Nanobody replacements against EspC

The target is the excreted virulence factor EspC from Amycolatopsis.

Target sequence: MSDIEVALEALRSDAGTWDLAADNLNQARGIVAPLELGPREVMSYAAARGFDRRYNDMRAKLDSLLAQGAENFRGIAGSLLNGAAIYEQAEADHASHLGKLDGH

Starting nanobody, numbered sequentially along the chain: QVQLVEYGGGSVQAGGYLRLSCVASGSTSSIILTGWYRQAPGKERELVASILRSGGTNYADSVKGRFTISRDNAKNTVYLQMNSLKPEDTAVYYCAAIGLGEHKGTYWGQGTQVTVSS

Computed backbone of the complex, before any changes:
């Protein structure tokens, strides 16, 4: 296997890892989503002091950060995969042209 | 083995629309990304739009807002909706799928011509 073929396989594998990491961040969002609190889920004093609202604001920020991370990781995965595909196709075209010129 | 067949190419006037389809068959469970690429005469092949198995999409800057990639997993089909077509979009459009594991590598379709006349 050529050094270039090994590098292309590594890029594709790395992209898979980034995409899996994005899925893991989105799974964490699934853990965070049901943790929303209403006034009935806290003591009356805590609800009067806005504990449920402050807690839910922090939960929403965490969810947003997880979503941003997942989106960034998907972007990395896509860039690696698209780059590998275009590079590989260009190399195949160059090899085909060399074969035609050689006449064998 | 993964086989890809493109449908939906043709000729259209500027401002028109086309929808391309890429139907995958064979060992499709290992595919992590499917995308549309285009190659105009005398130019290198370039990304148009791609969609990851996870659902993430990527678009070339020149097509953002005009083209939309989508996927129907039940039909093993990826679509490219092309709106507001310009003569600069004229190219052969290729579908590609990228696999990991036993069916690793990039699989290309045969291409479909899209021609946009002014």
């Amino acid at each position: 296997m050529s050094d270039i073929e090994v590098a292309l396989e590594a890029l594709r594998s790395d992209a898979g890892t980034w995409d899996l990491a994005a899925d893991n961040l989105n799974q964490a969002r699934g853990i965070v989503a049901p943790l929303e609190l209403g006034p009935r889920e806290v003591m009356s004093y805590a609800a009067a002091r806005g504990f449920d609202r402050r807690y839910n604001d922090m939960r929403a920020k965490l969810d947003s950060l997880l979503a941003q991370g997942a989106e960034n990781f998907r972007g990395i995965a896509g860039s690696l995969l698209n780059g590998a595909a275009i590079y590989e196709q260009a190399e195949a075209d160059h090899a085909s042209h060399l074969g035609k010129l050689d006449g064998h | 083995q993964v086989q890809l067949v493109e449908y939906g190419g043709g000729s259209v006037q500027a401002g028109g629309y086309l929808r391309l389809s890429c139907v995958a068959s064979g060992s499709t469970s290992s595919i992590i990304l499917t995308g549309w690429y285009r190659q105009a005469p005398g130019k290198e092949r370039e990304l148009v739009a791609s969609i990851l198995r996870s659902g993430g999409t990527n678009y070339a800057d020149s097509v953002k807002g005009r083209f939309t990639i989508s996927r129907d997993n039940a039909k093993n089909t990826v679509y490219l909706q092309m709106n507001s077509l310009k003569p600069e979009d004229t190219a052969v459009y290729y579908c590609a799928a990228i696999g990991l594991g036993e069916h690793k590598g990039t699989y290309w379709g045969q291409g479909t011509q899209v021609t946009v006349s002014s």

All structures and binding effects described here are computed predictions, and none is measured.

Problem: The binder's L33, in CDR1, rests against target L81. Is the L33E design a better binder than the parent sequence, here the starting nanobody?

Solution: No, it is predicted to be a far poorer binder, and the replacement is dropped. No reliable bound structure emerges, but burying a charge against leucine is probably costly.

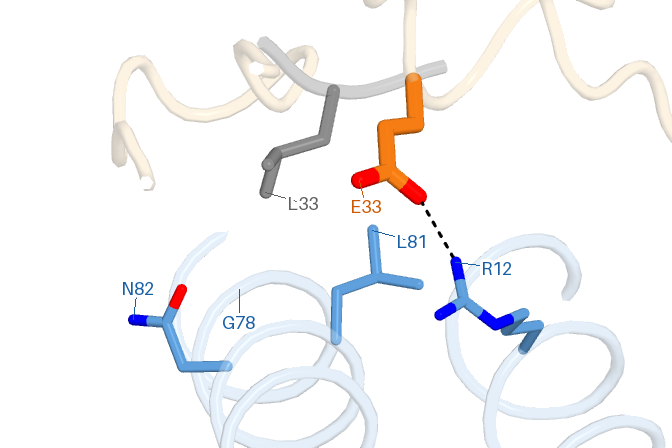
L33E is shown with target R12, G78, L81 and N82, with the old side chain gray, the new one orange and target residues blue. In every panel, a dashed line is a polar contact in that particular model; the description keeps to bonds found in a majority of the models.

Problem: The binder's S54, in CDR2, hydrogen bonds to target D19 and R74. Imagine a design that differs from the parent sequence only by S54V. How does its affinity compare?

Solution: Predicted affinity is much lower, so serine stays. The new contacts are uncertain, but valine's nonpolar side chain likely suits these charged neighbours poorly.

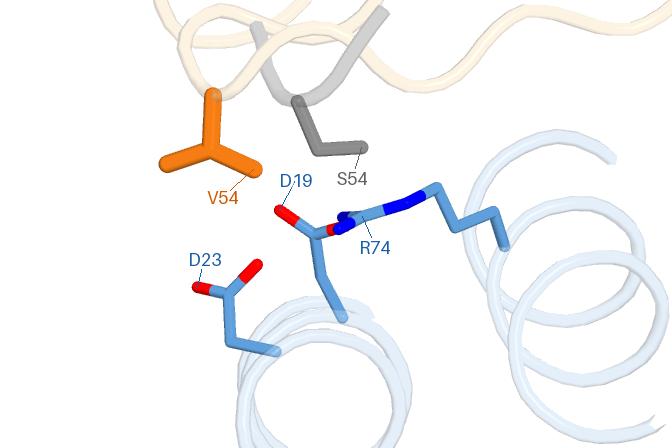
S54V is shown with target D19, D23 and R74.

Problem: The binder's I32, in CDR1, touches target L81. If I32P is the only difference from the parent sequence, does binding remain the same?

Solution: No, it is expected to decrease, and isoleucine is kept. The binder cannot be placed with confidence. Proline may shorten the reach toward L81 or distort the loop.

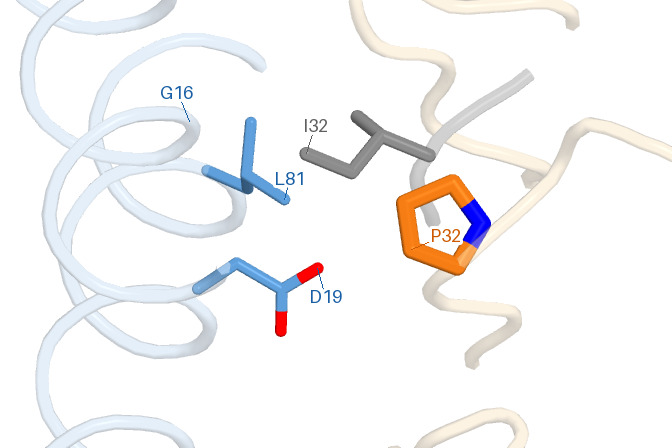
I32P is shown with target G16, D19 and L81.

Problem: The binder's T106, in CDR3, sits against target A85 and hydrogen bonds to target E88. Does T106Q push affinity up or down?

Solution: Sharply down, in the prediction, so the parent sequence stands. There is no dependable model of the complex, but glutamine may be too long for the space beside A85.

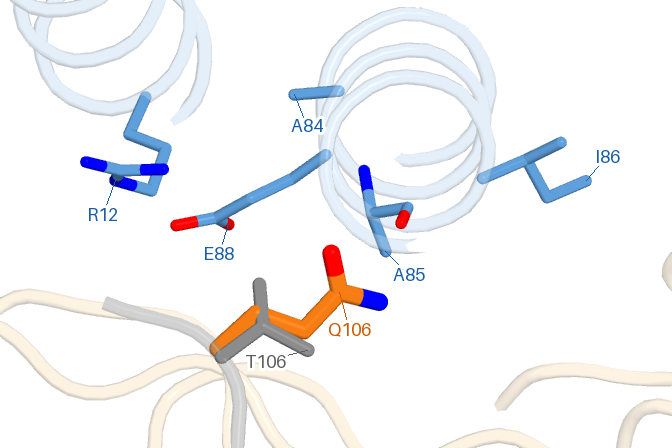
T106Q is laid onto the parent's pose, with target R12, A84, A85, I86 and E88.

Problem: T106D replaces the same binder threonine, next to target A85 and E88. Is this design a better binder than the parent sequence?

Solution: No, it is modelled as a much poorer binder and is set aside. Its contacts are unresolved. Aspartate plausibly repels E88 while offering A85 little nonpolar surface.

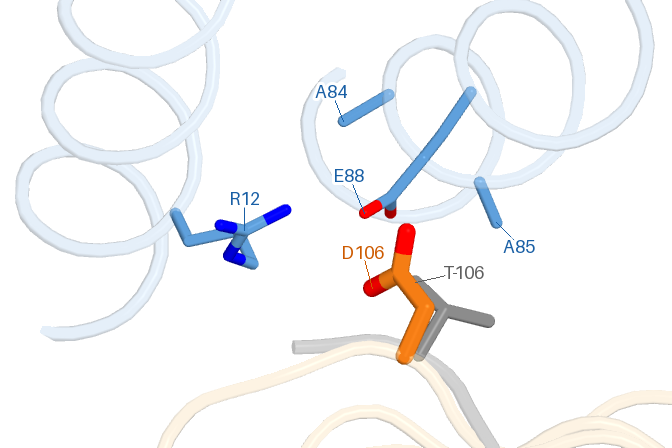
T106D is laid onto the parent's pose, with target R12, A84, A85 and E88.

Problem: Imagine a design carrying only S54N, at the binder serine that bonds to target D19 and R74. How does its affinity compare with the parent's?

Solution: Predicted affinity is comparable, and the replacement is not adopted. N54 hydrogen bonds to D19 and leans on R74, while binder L52 loses contact with target A77. Asparagine probably fares better than valine because it remains polar.

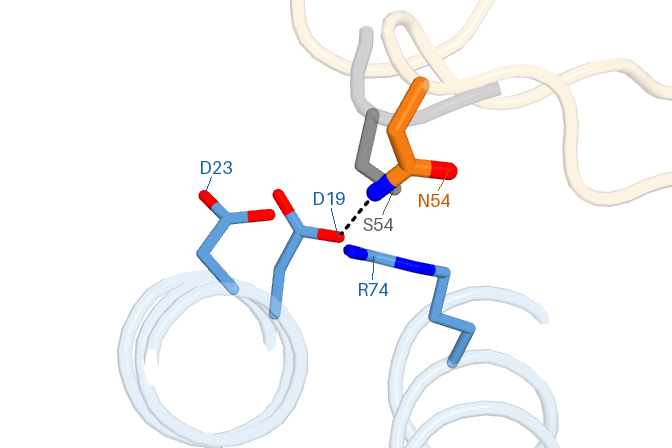
S54N is shown with target D19, D23 and R74.

Problem: T106H puts a ring where the binder's threonine meets target A85 and E88. With this as the only difference, does binding remain the same?

Solution: No, computed binding decreases greatly, so threonine remains. No trustworthy arrangement is found. Like glutamine, histidine may be too large for this spot.

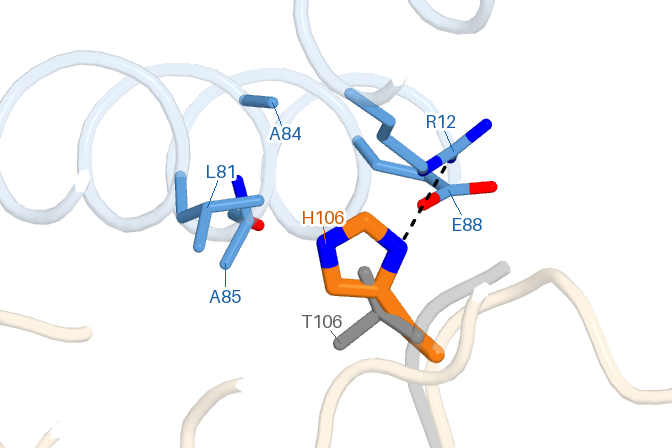
T106H is shown with target R12, L81, A84, A85 and E88.

Problem: The binder's S50, in CDR2, hydrogen bonds to target N82. Does S50R move affinity up or down?

Solution: Far down, by prediction, and serine is retained. The binding geometry is uncertain, but a long, charged arginine likely crowds a site where a small hydroxyl fits.

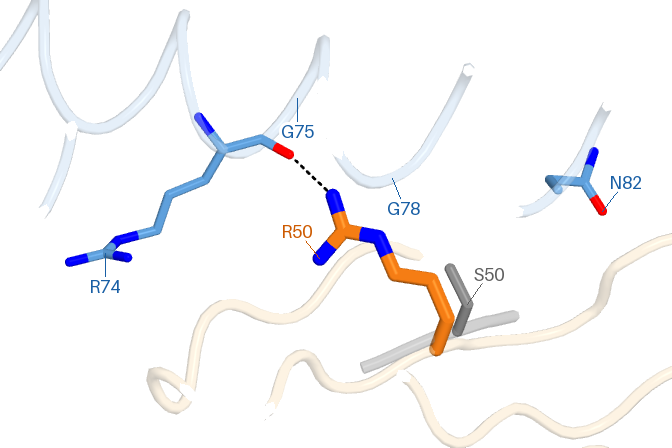
S50R is shown with target R74, G75, G78 and N82.

Problem: The binder's I98, in CDR3, nestles against target R12, L81 and A85. Does I98M make a better binder than the parent sequence?

Solution: No, it makes a far poorer one in the prediction and is discarded. No convincing complex is available to explain this. Both side chains are hydrophobic, so isoleucine's stiffer, branched shape may be what matters.

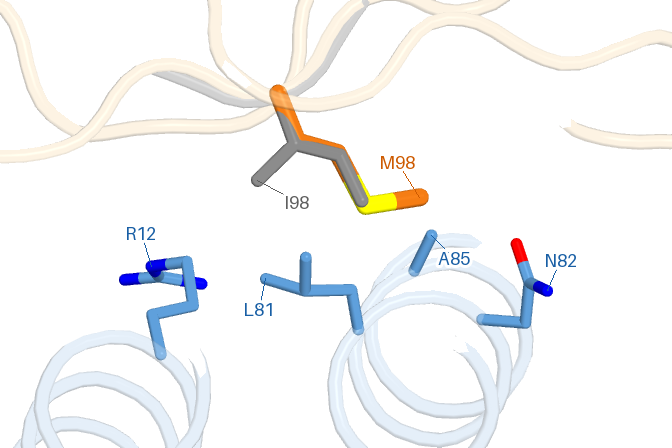
I98M is laid onto the parent's pose, with target R12, L81, N82 and A85.

Problem: The binder's G56, in CDR2, only grazes target R74. Picture the parent sequence with G56I alone. How does its affinity compare?

Solution: Expected affinity is lower, so the parent is unchanged. The new contacts cannot be assigned. Isoleucine branches right beside the backbone, which may be awkward at this point in the loop.

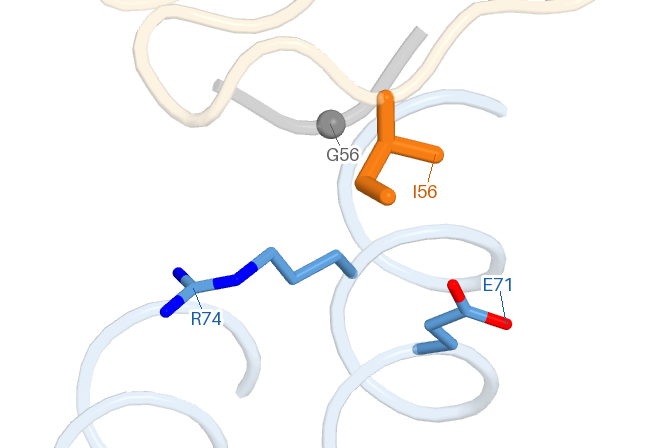
G56I is shown with target E71 and R74.

Problem: The binder's L52, in CDR2, lies against target R74 and A77. If L52S is the sole replacement, does binding remain the same?

Solution: No, predicted binding falls steeply, and leucine stays. The binder's placement is unreliable, but serine is probably too small and polar to cover the same surface.

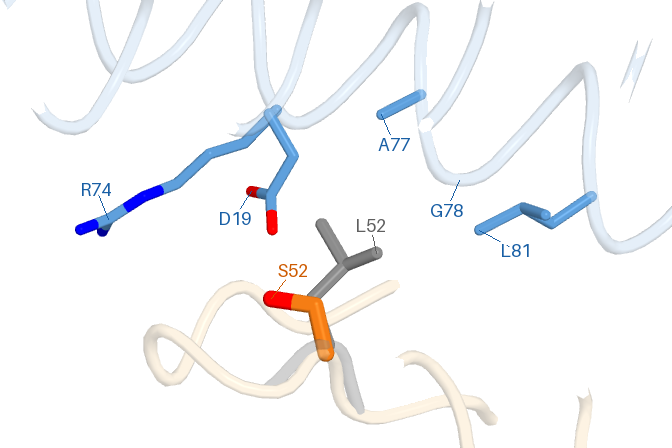
L52S is laid onto the parent's pose, with target D19, R74, A77, G78 and L81.

Problem: G56P puts proline in place of the binder glycine that brushes target R74. Does it push affinity up or down?

Solution: Neither direction, the prediction suggests, and it is not carried forward. P56 rests on R74, but binder L52 and I98 lose their contacts with target A77 and A85, respectively. The gain and losses may cancel.

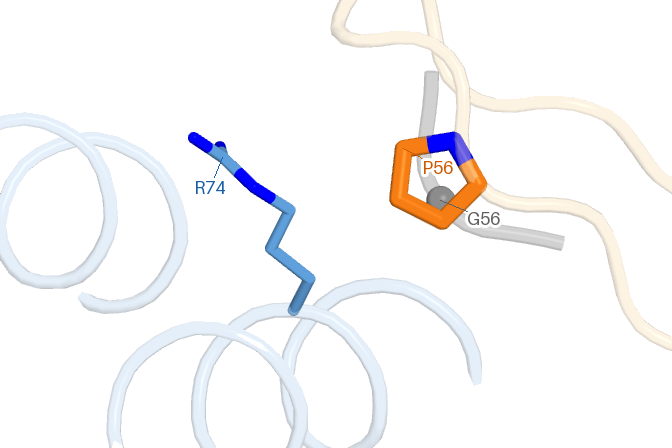
G56P is shown with target R74.

Problem: The binder's N58, in CDR2, makes only glancing contact with target S79 and N82. Is the N58R design a better binder than the parent sequence?

Solution: No, they are predicted to be on par, so asparagine stays. R58 hydrogen bonds to the backbone of target G75 and touches S79. Binder I32 gains contact with target G16 and D19, and binder S54 adds a backbone hydrogen bond to D19, while binder I98 loses target A85. The added contacts do not explain the level result.

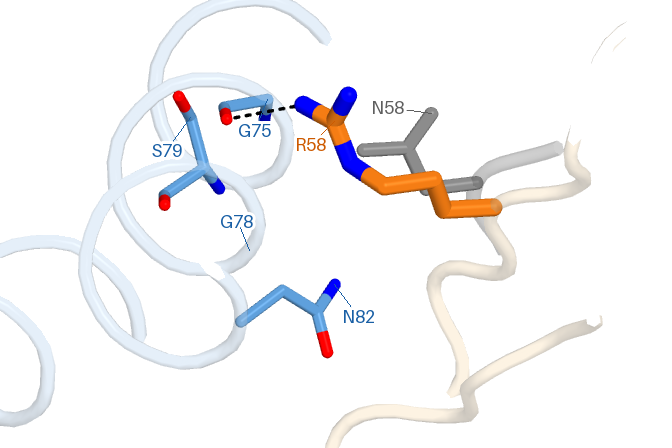
N58R is shown with target G75, G78, S79 and N82.

Problem: Imagine a design differing only by L52E, at the binder leucine that covers target R74 and A77. How does its affinity compare?

Solution: Modelled affinity is much lower, and the design is dropped. Glutamate could in principle pair with R74, but no credible complex appears. Together with L52S, this suggests a need for nonpolar bulk.

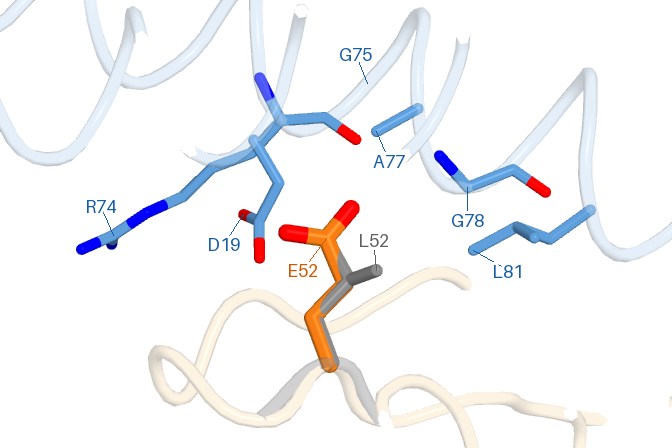
L52E is laid onto the parent's pose, with target D19, R74, G75, A77, G78 and L81.

Problem: G56Y places tyrosine where the binder's glycine scarcely reaches target R74. If nothing else differs, does binding remain the same?

Solution: No, it is predicted to increase, and this design becomes the parent sequence. Y56 lies across target E71, R74 and G75. Binder L52 and I98 lose target A77 and A85, and binder S54 loses its hydrogen bond to target D19. The flat ring probably covers enough helix surface to outweigh these losses, without isoleucine's branching near the backbone.

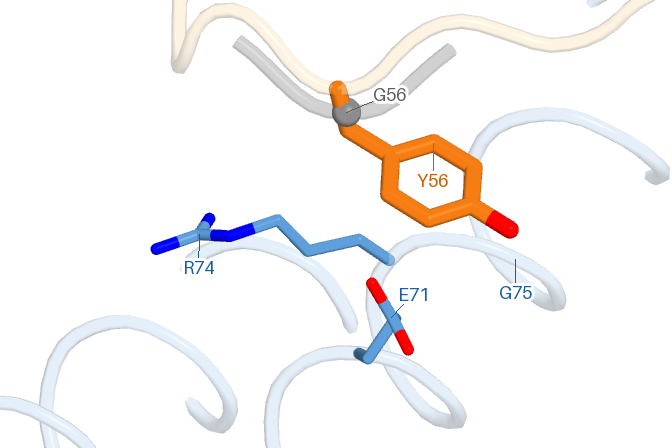
G56Y is shown with target E71, R74 and G75.

Problem: In the parent sequence carrying G56Y, the binder's K104, in CDR3, leans on target E9. Does K104N push affinity up or down?

Solution: Up, by prediction, and K104N joins the parent sequence. N104 still touches E9, and it hydrogen bonds to that residue's backbone and to target R12 and S13. The short, neutral amide likely benefits from these bonds and may also relieve repulsion from R12.

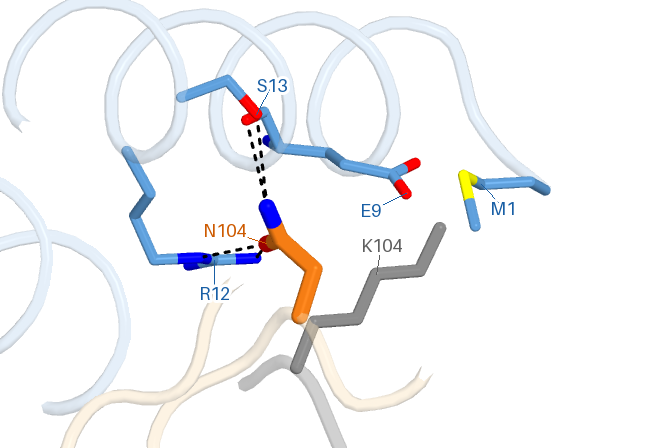
K104N is shown with target M1, E9, R12 and S13.

Problem: The binder's T106 still contacts target A85 and hydrogen bonds to target E88. Is the T106V design a better binder than the updated parent sequence?

Solution: No, their predicted binding is on par, and threonine is kept. V106 holds the A85 contact without the bond to E88. Given the results for glutamine, aspartate and histidine, a compact, uncharged shape seems to matter more than that bond.

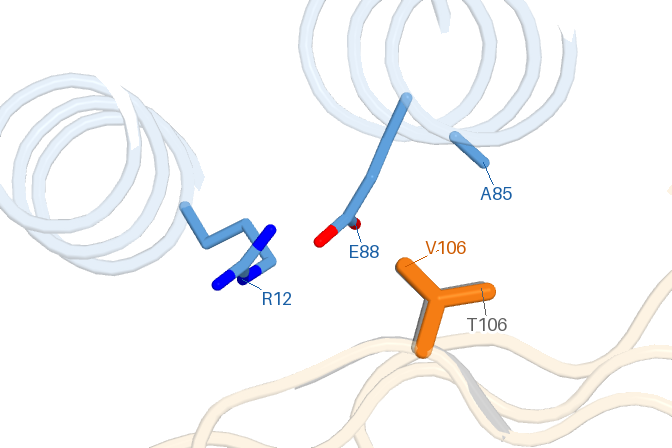
T106V is shown with target R12, A85 and E88.

The best design overall is G56Y+K104N. It is predicted to bind far better than the starting nanobody, with moderate confidence in its modelled interface.

Final sequence: QVQLVEYGGGSVQAGGYLRLSCVASGSTSSIILTGWYRQAPGKERELVASILRSGYTNYADSVKGRFTISRDNAKNTVYLQMNSLKPEDTAVYYCAAIGLGEHNGTYWGQGTQVTVSS

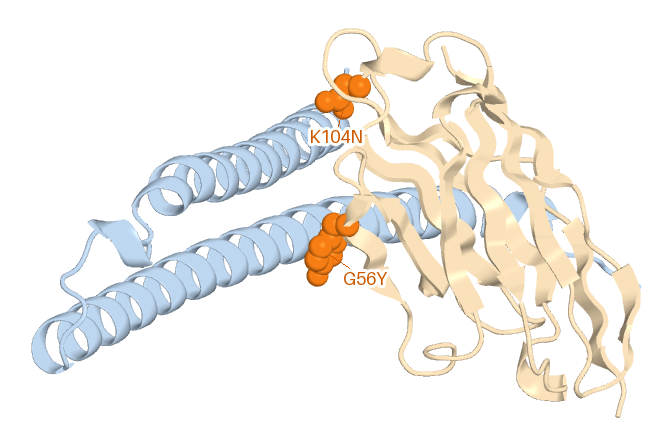
The final complex is shown with the target pale blue, the binder pale orange and the side chains of G56Y+K104N as orange spheres.

Against this helical surface, the predictions favor a hydrophobic centre, with binder I32, L33 and I98 around target L81 and binder L52 against target R74. They favor small polar side chains at binder positions 50 and 54, facing target N82 and R74, and a compact threonine or valine at 106, beside target A85. Binder L100 touches target R12, and framework residues Y37, R45, L47 and W108 meet the target between N82 and Q89, although no replacement tests these positions.

The predicted gains come from an aromatic ring at binder position 56, spanning target E71, R74 and G75, and a neutral amide at 104, bonding to target E9, R12 and S13. In the binder, the predictions argue against glutamate at 33 or 52, serine at 52, proline at 32, arginine at 50, valine at 54, isoleucine at 56, methionine at 98, and larger or acidic side chains at 106.